# Shaping a Minibinder for Primosomal Protein N

The target is primosomal protein N from Bacteroidota, or possibly a single domain of it.

Target sequence: MKKFVDVIVPLPIANQYTYSLPQEMEEMVQIGCRVVVPFGKKKFYTAIVTNVHYAAPEGYETKDIAEVLDSSPVLLPKQYEFWQWLAEYYLCTLGDVYKAAIPSGMKLESETLVV

Starting sequence of the 94-residue minibinder: MIFIFNEYYTPEELEKEQLKELRKVAKKKGLKKEDLKYLEKVIRKIFSKLRKNGGSPEFRRQAEIDIHAIFSFFLKHPKFDKKLRKKIKESLIN

The site is mostly helical. It includes the target's aromatic Phe82, Trp85, Tyr89 and Tyr90, nonpolar Val97, Ala100 and Ala101, and polar Lys78 and Gln79, along with loop residues such as Val74 and Pro103. The binder meets it with helix 3, helix 4 and the loop between them.

Every structure and binding effect here is computed rather than measured. Each candidate makes replacements in the template, meaning the best binder so far, and is compared with it.

## 1. Position 73

Q: I'm worried that changing phenylalanine 73 to valine might wreck binding. Should I be?

A: Yes, binding is predicted to worsen greatly. From helix 3, Phe73 rests against the target's Leu86, Tyr90, Val97 and Ala100. With valine, the binder cannot be placed reliably. This short, branched side chain probably lacks the reach to cover that nonpolar patch.

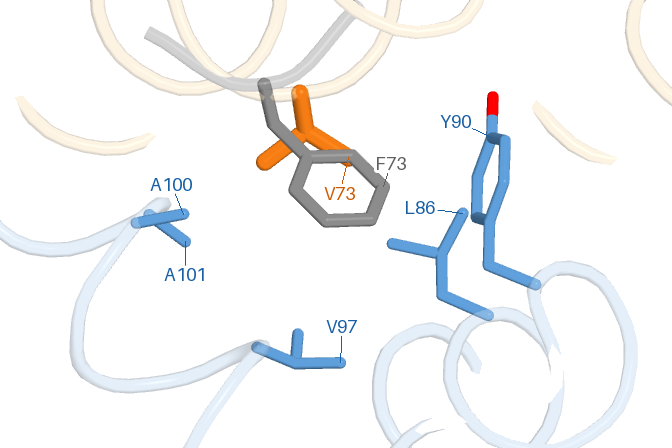
Phenylalanine 73 to valine, with the old side chain gray, the new one orange, and target residues including Leu86, Tyr90 and Val97 blue. Here and below, any dashes link polar atoms that lie close in one sampled model; the text follows the consensus of the predictions, so the two can differ.

## 2. Positions 73 and 77

Q: Does changing phenylalanine 73 to methionine and histidine 77 to tyrosine leave binding intact?

A: Yes, and predicted binding improves greatly, so both replacements enter the template. Met73 keeps the target's Tyr90, Val97 and Ala100 but lets go of Leu86, while Tyr77, in the loop, leans on target Tyr90 as histidine did. Binder Ile70 also takes over from Phe74 against target Phe82. Flexible methionine may let helix 3 settle better, though this candidate cannot separate the replacements.

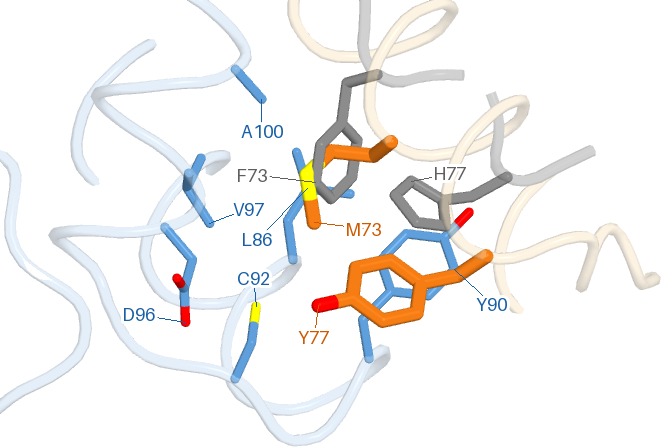
Phenylalanine 73 to methionine and histidine 77 to tyrosine, near target Tyr90, Cys92 and Val97.

## 3. Positions 73 and 91

Q: Is the candidate with methionine 73 to phenylalanine and serine 91 to leucine worse at binding than the template?

A: Yes, it is predicted to be far worse. Phe73 touches the same target residues as methionine, and Leu91 on helix 4 adds target Glu81 to Phe82. However, binder Ile70 leaves target Phe82, and the backbone of binder Lys79 loses its hydrogen bond to target Tyr90. The rigid ring may disturb the fit, but leucine could share the blame.

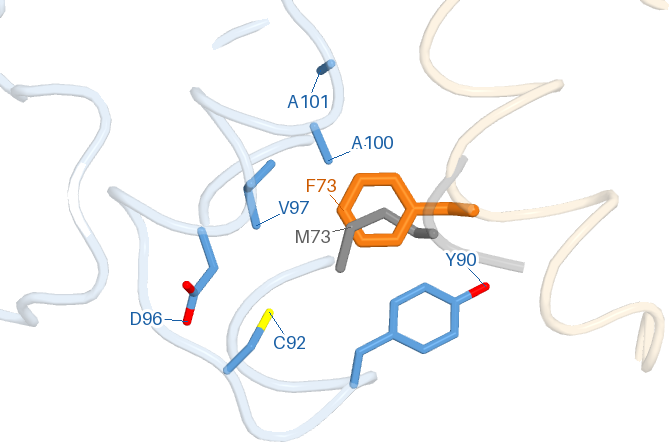
Methionine 73 to phenylalanine, near target Tyr90, Val97 and Ala100.

## 4. Position 91

Q: Could you kindly tell me whether serine 91 to phenylalanine improves affinity?

A: Yes, predicted affinity improves, and Phe91 joins the template. Serine touches only the target's Phe82, whereas the ring also reaches its Lys78 and Gln79. Covering more surface beside an aromatic partner plausibly outweighs the contacts lost at binder Gln62 and Ile65.

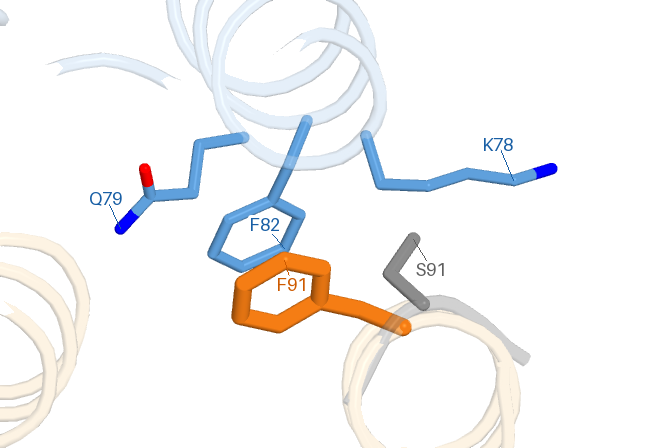
Serine 91 to phenylalanine, beside target Lys78, Gln79 and Phe82.

## 5. Positions 61, 69 and 77

Q: Should I worry about combining arginine 61 to lysine, alanine 69 to glutamate and tyrosine 77 to arginine?

A: Yes, binding is predicted to worsen sharply, and no dependable arrangement emerges. In the template, Arg61 meets target Met106, Ala69 meets target Ala101, and Tyr77 meets target Tyr90 and Cys92. Placing a charge in the nonpolar surroundings of position 69, on helix 3, is a likely cause, though it is not tested alone.

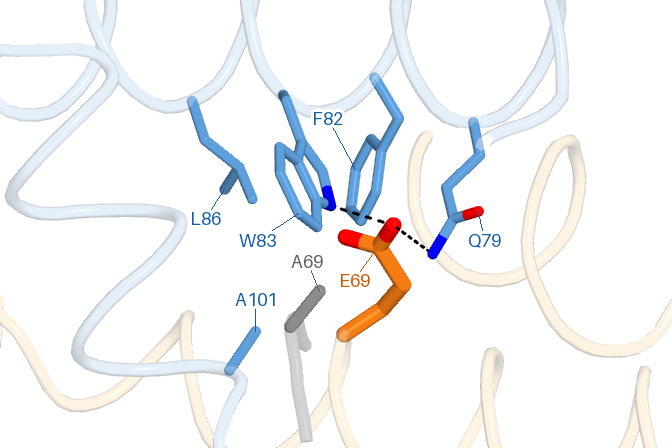
Alanine 69 to glutamate, near target Phe82, Trp83 and Ala101.

## 6. Positions 65, 70 and 77

Q: Does binding stay intact with isoleucine 65 to methionine, isoleucine 70 to leucine and tyrosine 77 to phenylalanine?

A: No, modelled binding is badly impaired. On helix 3, position 65 trades target Ile102 for Trp83, and position 70 leaves target Phe82 to graze Leu86. Phe77 keeps target Tyr90 but loses Cys92. Binder Lys87 and Ile88 also leave target Phe82, suggesting that even conservative replacements can together unsettle the packing.

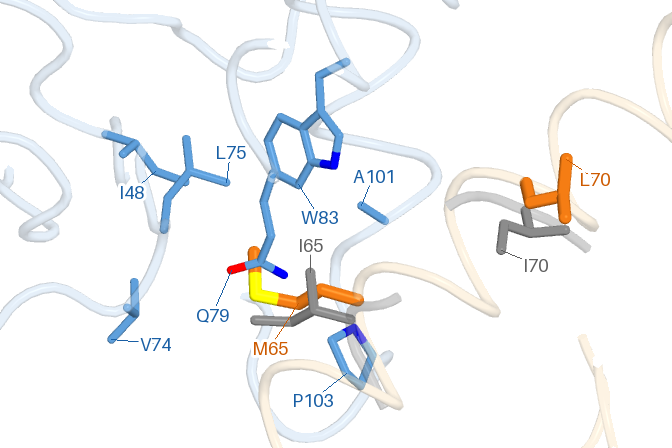
Isoleucine 65 to methionine and isoleucine 70 to leucine, near target Val74, Gln79 and Trp83.

## 7. Position 80

Q: Is the phenylalanine 80 to methionine candidate worse at binding than the template?

A: No, they are predicted to be comparable, and the template stays. Either side chain merely brushes target Tyr89 from the loop, so the ring probably contributes little.

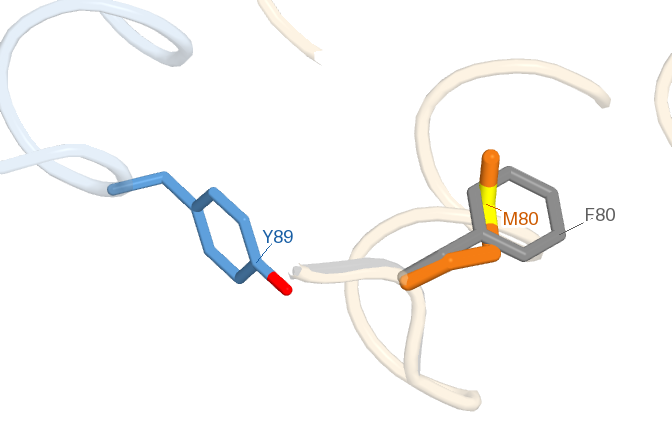
Phenylalanine 80 to methionine, beside target Tyr89.

## 8. Position 23

Q: I'd be obliged to know whether arginine 23 to lysine improves affinity. Does it?

A: No, computed affinity is steady, and Arg23 remains. This helix 1 position makes no lasting contact with the target in either form, and its positive charge is preserved.

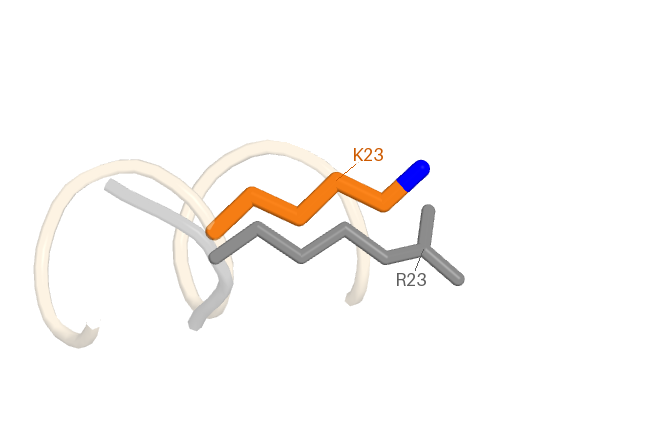
Arginine 23 to lysine, with no target residue near enough to draw.

## 9. Positions 62, 84 and 91

Q: I'm worried that glutamine 62 to leucine, leucine 84 to isoleucine and phenylalanine 91 to arginine might wreck binding. Should I be?

A: Yes, a large loss is predicted. Leu62 on helix 3 still touches target Leu76, but cannot make glutamine's hydrogen bonds to target Gln79 and the Val74 backbone. Arg91 keeps only target Phe82. Ile84 on helix 4 adds target Tyr90 to Trp85 and Tyr89, apparently too little to compensate.

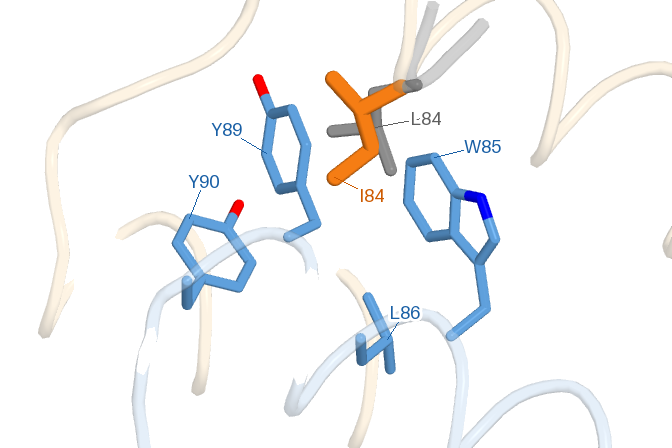
Leucine 84 to isoleucine, near target Trp85, Tyr89 and Tyr90.

## 10. Position 77

Q: Does tyrosine 77 to histidine leave binding intact?

A: Yes, predicted binding is essentially untouched, and the template keeps tyrosine. Histidine gives up target Cys92 but still lies against Tyr90, so either ring seems adequate. This hints that Met73 matters more to the gain in candidate 2.

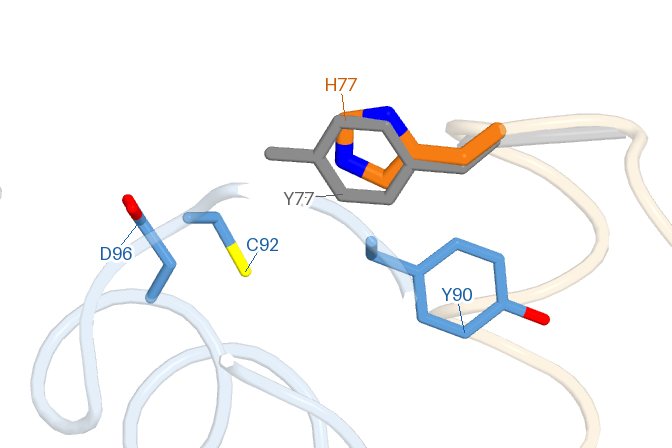
Tyrosine 77 to histidine, near target Tyr90, Cys92 and Asp96.

## 11. Positions 69 and 83

Q: Is the candidate with alanine 69 to phenylalanine and lysine 83 to threonine worse than the template?

A: Yes, its computed binding is far worse. Phe69 reaches beyond the target's Ala101 to Phe82, Trp83, Leu86 and Val97, yet binder Gln62 loses its hydrogen bonds and Ile70 leaves target Phe82. Thr83 on helix 4 keeps target Trp85 but drops Tyr89. The bulky ring may wedge helix 3 out of place despite touching more surface.

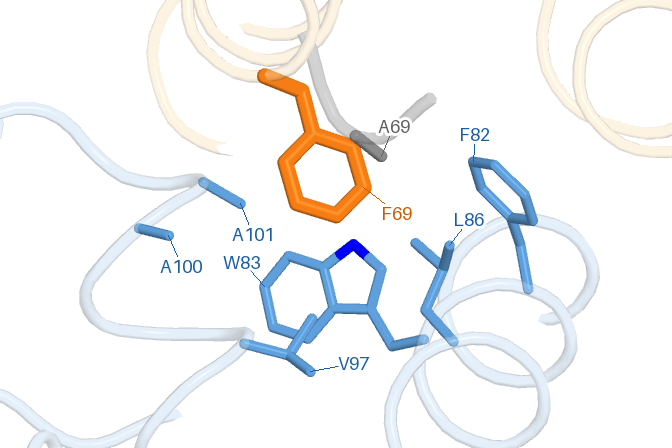
Alanine 69 to phenylalanine, among target Phe82, Trp83, Leu86 and Ala101.

## 12. Positions 64, 69 and 94

Q: Would you tell me whether glutamate 64 to isoleucine, alanine 69 to tyrosine and asparagine 94 to tyrosine improve affinity?

A: No, predicted affinity drops steeply. Ile64 on helix 3 only skims target Pro103, where glutamate sits snugly, and the terminal Tyr94 loses target Lys78. Tyr69 adds target Leu86 and Ala100, but the binder shifts and Met73 leaves target Val97. Crowding at position 69 is again a reasonable suspect.

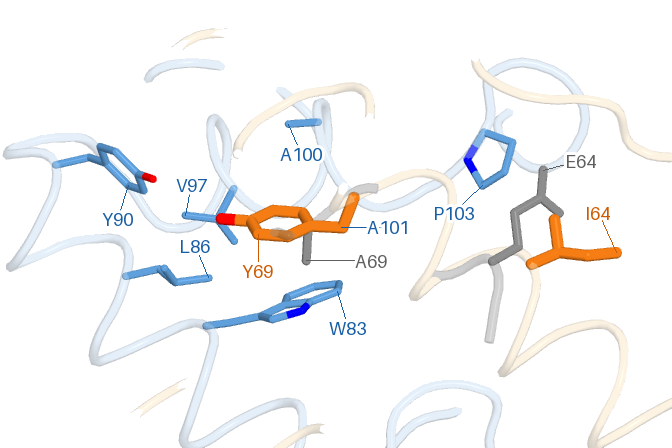
Alanine 69 to tyrosine and glutamate 64 to isoleucine, near target Leu86, Ala101 and Pro103.

## 13. Positions 68 and 87

Q: Should I fear that histidine 68 to asparagine and lysine 87 to histidine might wreck binding?

A: No, they seem to leave modelled binding alone, and neither is kept. Asn68 on helix 3 still meets target Ala101, and His87 on helix 4 still meets target Phe82 and Trp85. Binder Asn94 parts from target Lys78, apparently at little cost.

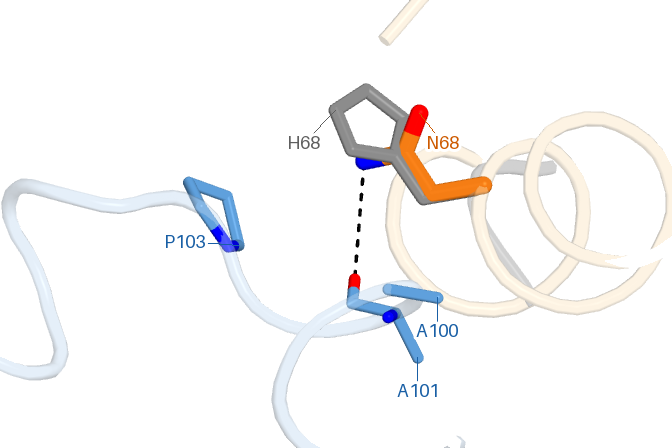
Histidine 68 to asparagine, beside target Ala100, Ala101 and Pro103.

## 14. Positions 64, 81 and 84

Q: Do glutamate 64 to threonine, aspartate 81 to serine and leucine 84 to tyrosine leave binding intact?

A: No, they impair predicted binding. Thr64 has only a light touch on target Pro103 and Ala101. Ser81, in the loop, preserves the hydrogen bond to target Tyr89 but not the packing against it. Tyr84 adds target Leu86 and Tyr90, while binder Ile88 leaves target Phe82. Any of these replacements could contribute.

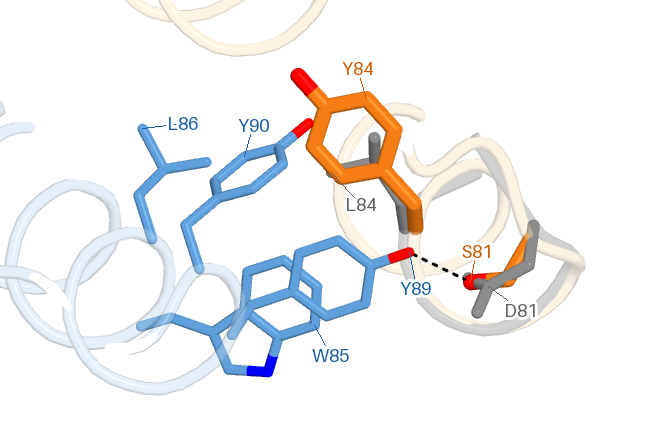
Leucine 84 to tyrosine and aspartate 81 to serine, near target Trp85, Tyr89 and Tyr90.

## 15. Positions 65 and 68

Q: Is the candidate with isoleucine 65 to tyrosine and histidine 68 to serine worse than the template?

A: Yes, it is expected to bind far worse. Tyr65 exchanges target Ile102 for Val74, and the binder moves, losing the hydrogen bonds of its Gln62 and the hold of Ile70 on target Phe82. Ser68 gains a hydrogen bond to the backbone of target Ala101. Tyrosine's bulk may drive the displacement, though serine cannot be excluded.

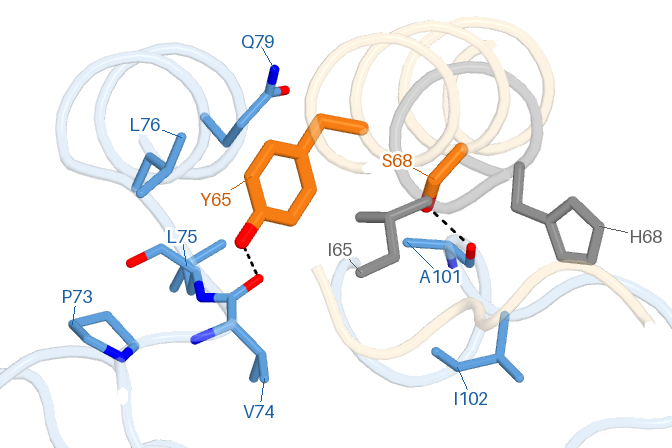
Isoleucine 65 to tyrosine and histidine 68 to serine, near target Val74, Ala101 and Ile102.

## 16. Position 84

Q: May I ask whether leucine 84 to tyrosine, alone, improves affinity?

A: No, computed affinity drops. Tyrosine keeps the target's Trp85 and Tyr89 and adds Leu86 and Tyr90, so the contacts do not explain the loss. One possibility is that its hydroxyl is buried without a partner.

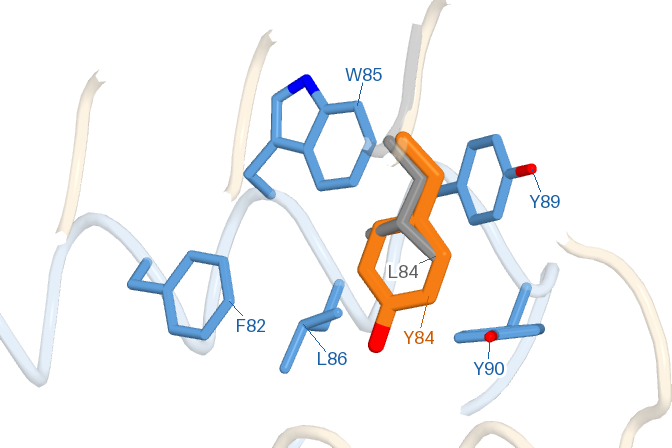
Leucine 84 to tyrosine, among target Trp85, Leu86, Tyr89 and Tyr90.

## 17. Positions 68, 80 and 84

Q: I'm worried that histidine 68 to arginine, phenylalanine 80 to methionine and leucine 84 to phenylalanine might wreck binding. Should I be?

A: No, they are predicted to enhance it, and all three enter the template. Arg68 extends from target Ala101 to Pro103. Phe84 adds target Tyr90 to Trp85 and Tyr89, offering a ring without tyrosine's hydroxyl. Met80 still only grazes target Tyr89 and is neutral alone, so the gain probably comes from Arg68, Phe84 or both.

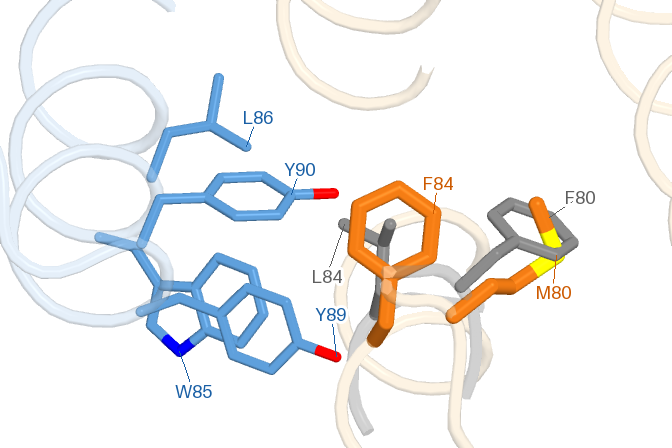
Leucine 84 to phenylalanine and phenylalanine 80 to methionine, near target Trp85, Tyr89 and Tyr90.

## 18. Positions 23, 44 and 62

Q: Do arginine 23 to lysine, arginine 44 to lysine and glutamine 62 to glutamate leave binding intact?

A: Yes, predicted binding is essentially untouched, and the template stays. Positions 23 and 44, on helices 1 and 2, have no stable hold on the target. Glu62 keeps target Leu76 and forms a salt bridge with target Lys78, which may offset the loss of glutamine's hydrogen bonds.

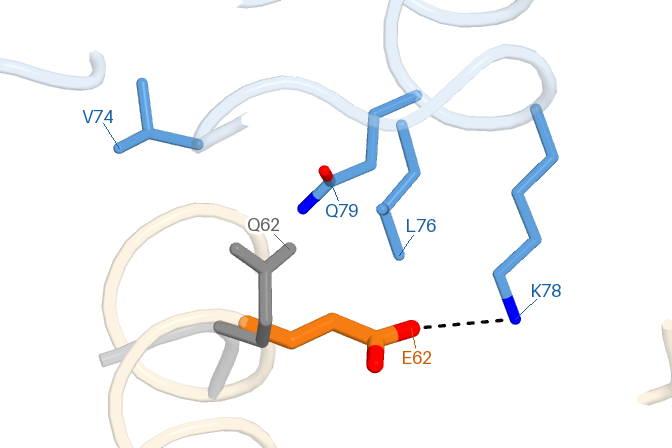
Glutamine 62 to glutamate, near target Val74, Leu76, Lys78 and Gln79.

## What this target wants

The best design is candidate 17, predicted to bind far better than the start, with a confidently modelled interface. It carries Arg68, Met73, Tyr77, Met80, Phe84 and Phe91.

Final sequence: MIFIFNEYYTPEELEKEQLKELRKVAKKKGLKKEDLKYLEKVIRKIFSKLRKNGGSPEFRRQAEIDIRAIFSMFLKYPKMDKKFRKKIKEFLIN

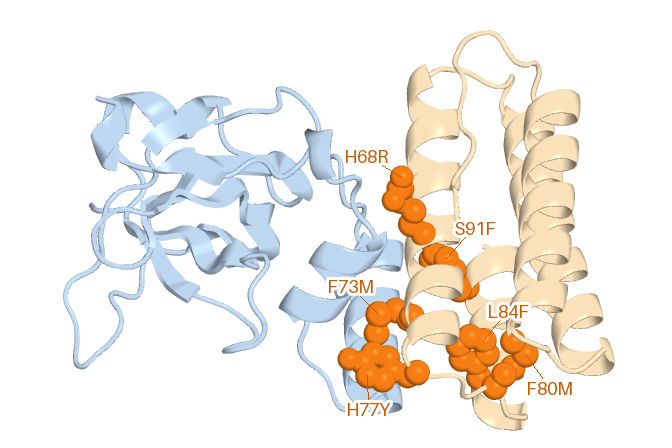
The final complex, with the target pale blue, the binder pale orange, and side chains that differ from the start as orange spheres.

On binder helix 3, the predictions favor a close fit: flexible methionine at 73 against target Tyr90 and Val97, small alanine at 69 against target Ala101, and isoleucines at 65 and 70 against target Ile102 and Phe82. They also favor a polar side chain at 62 that can pair with target Gln79 or Lys78, while position 68 accepts several kinds, including arginine.

In the binder's loop and helix 4, they favor rings against the target's aromatics: tyrosine or histidine at 77 beside Tyr90, phenylalanine at 91 beside Phe82, and probably phenylalanine at 84 beside Trp85 and Tyr89.

They disfavor valine at binder position 73 and tyrosine at 84. Less certainly, because those replacements come in groups, they also disfavor bulk or charge at 69, a large ring at 65, leucine at 62 and arginine at 91.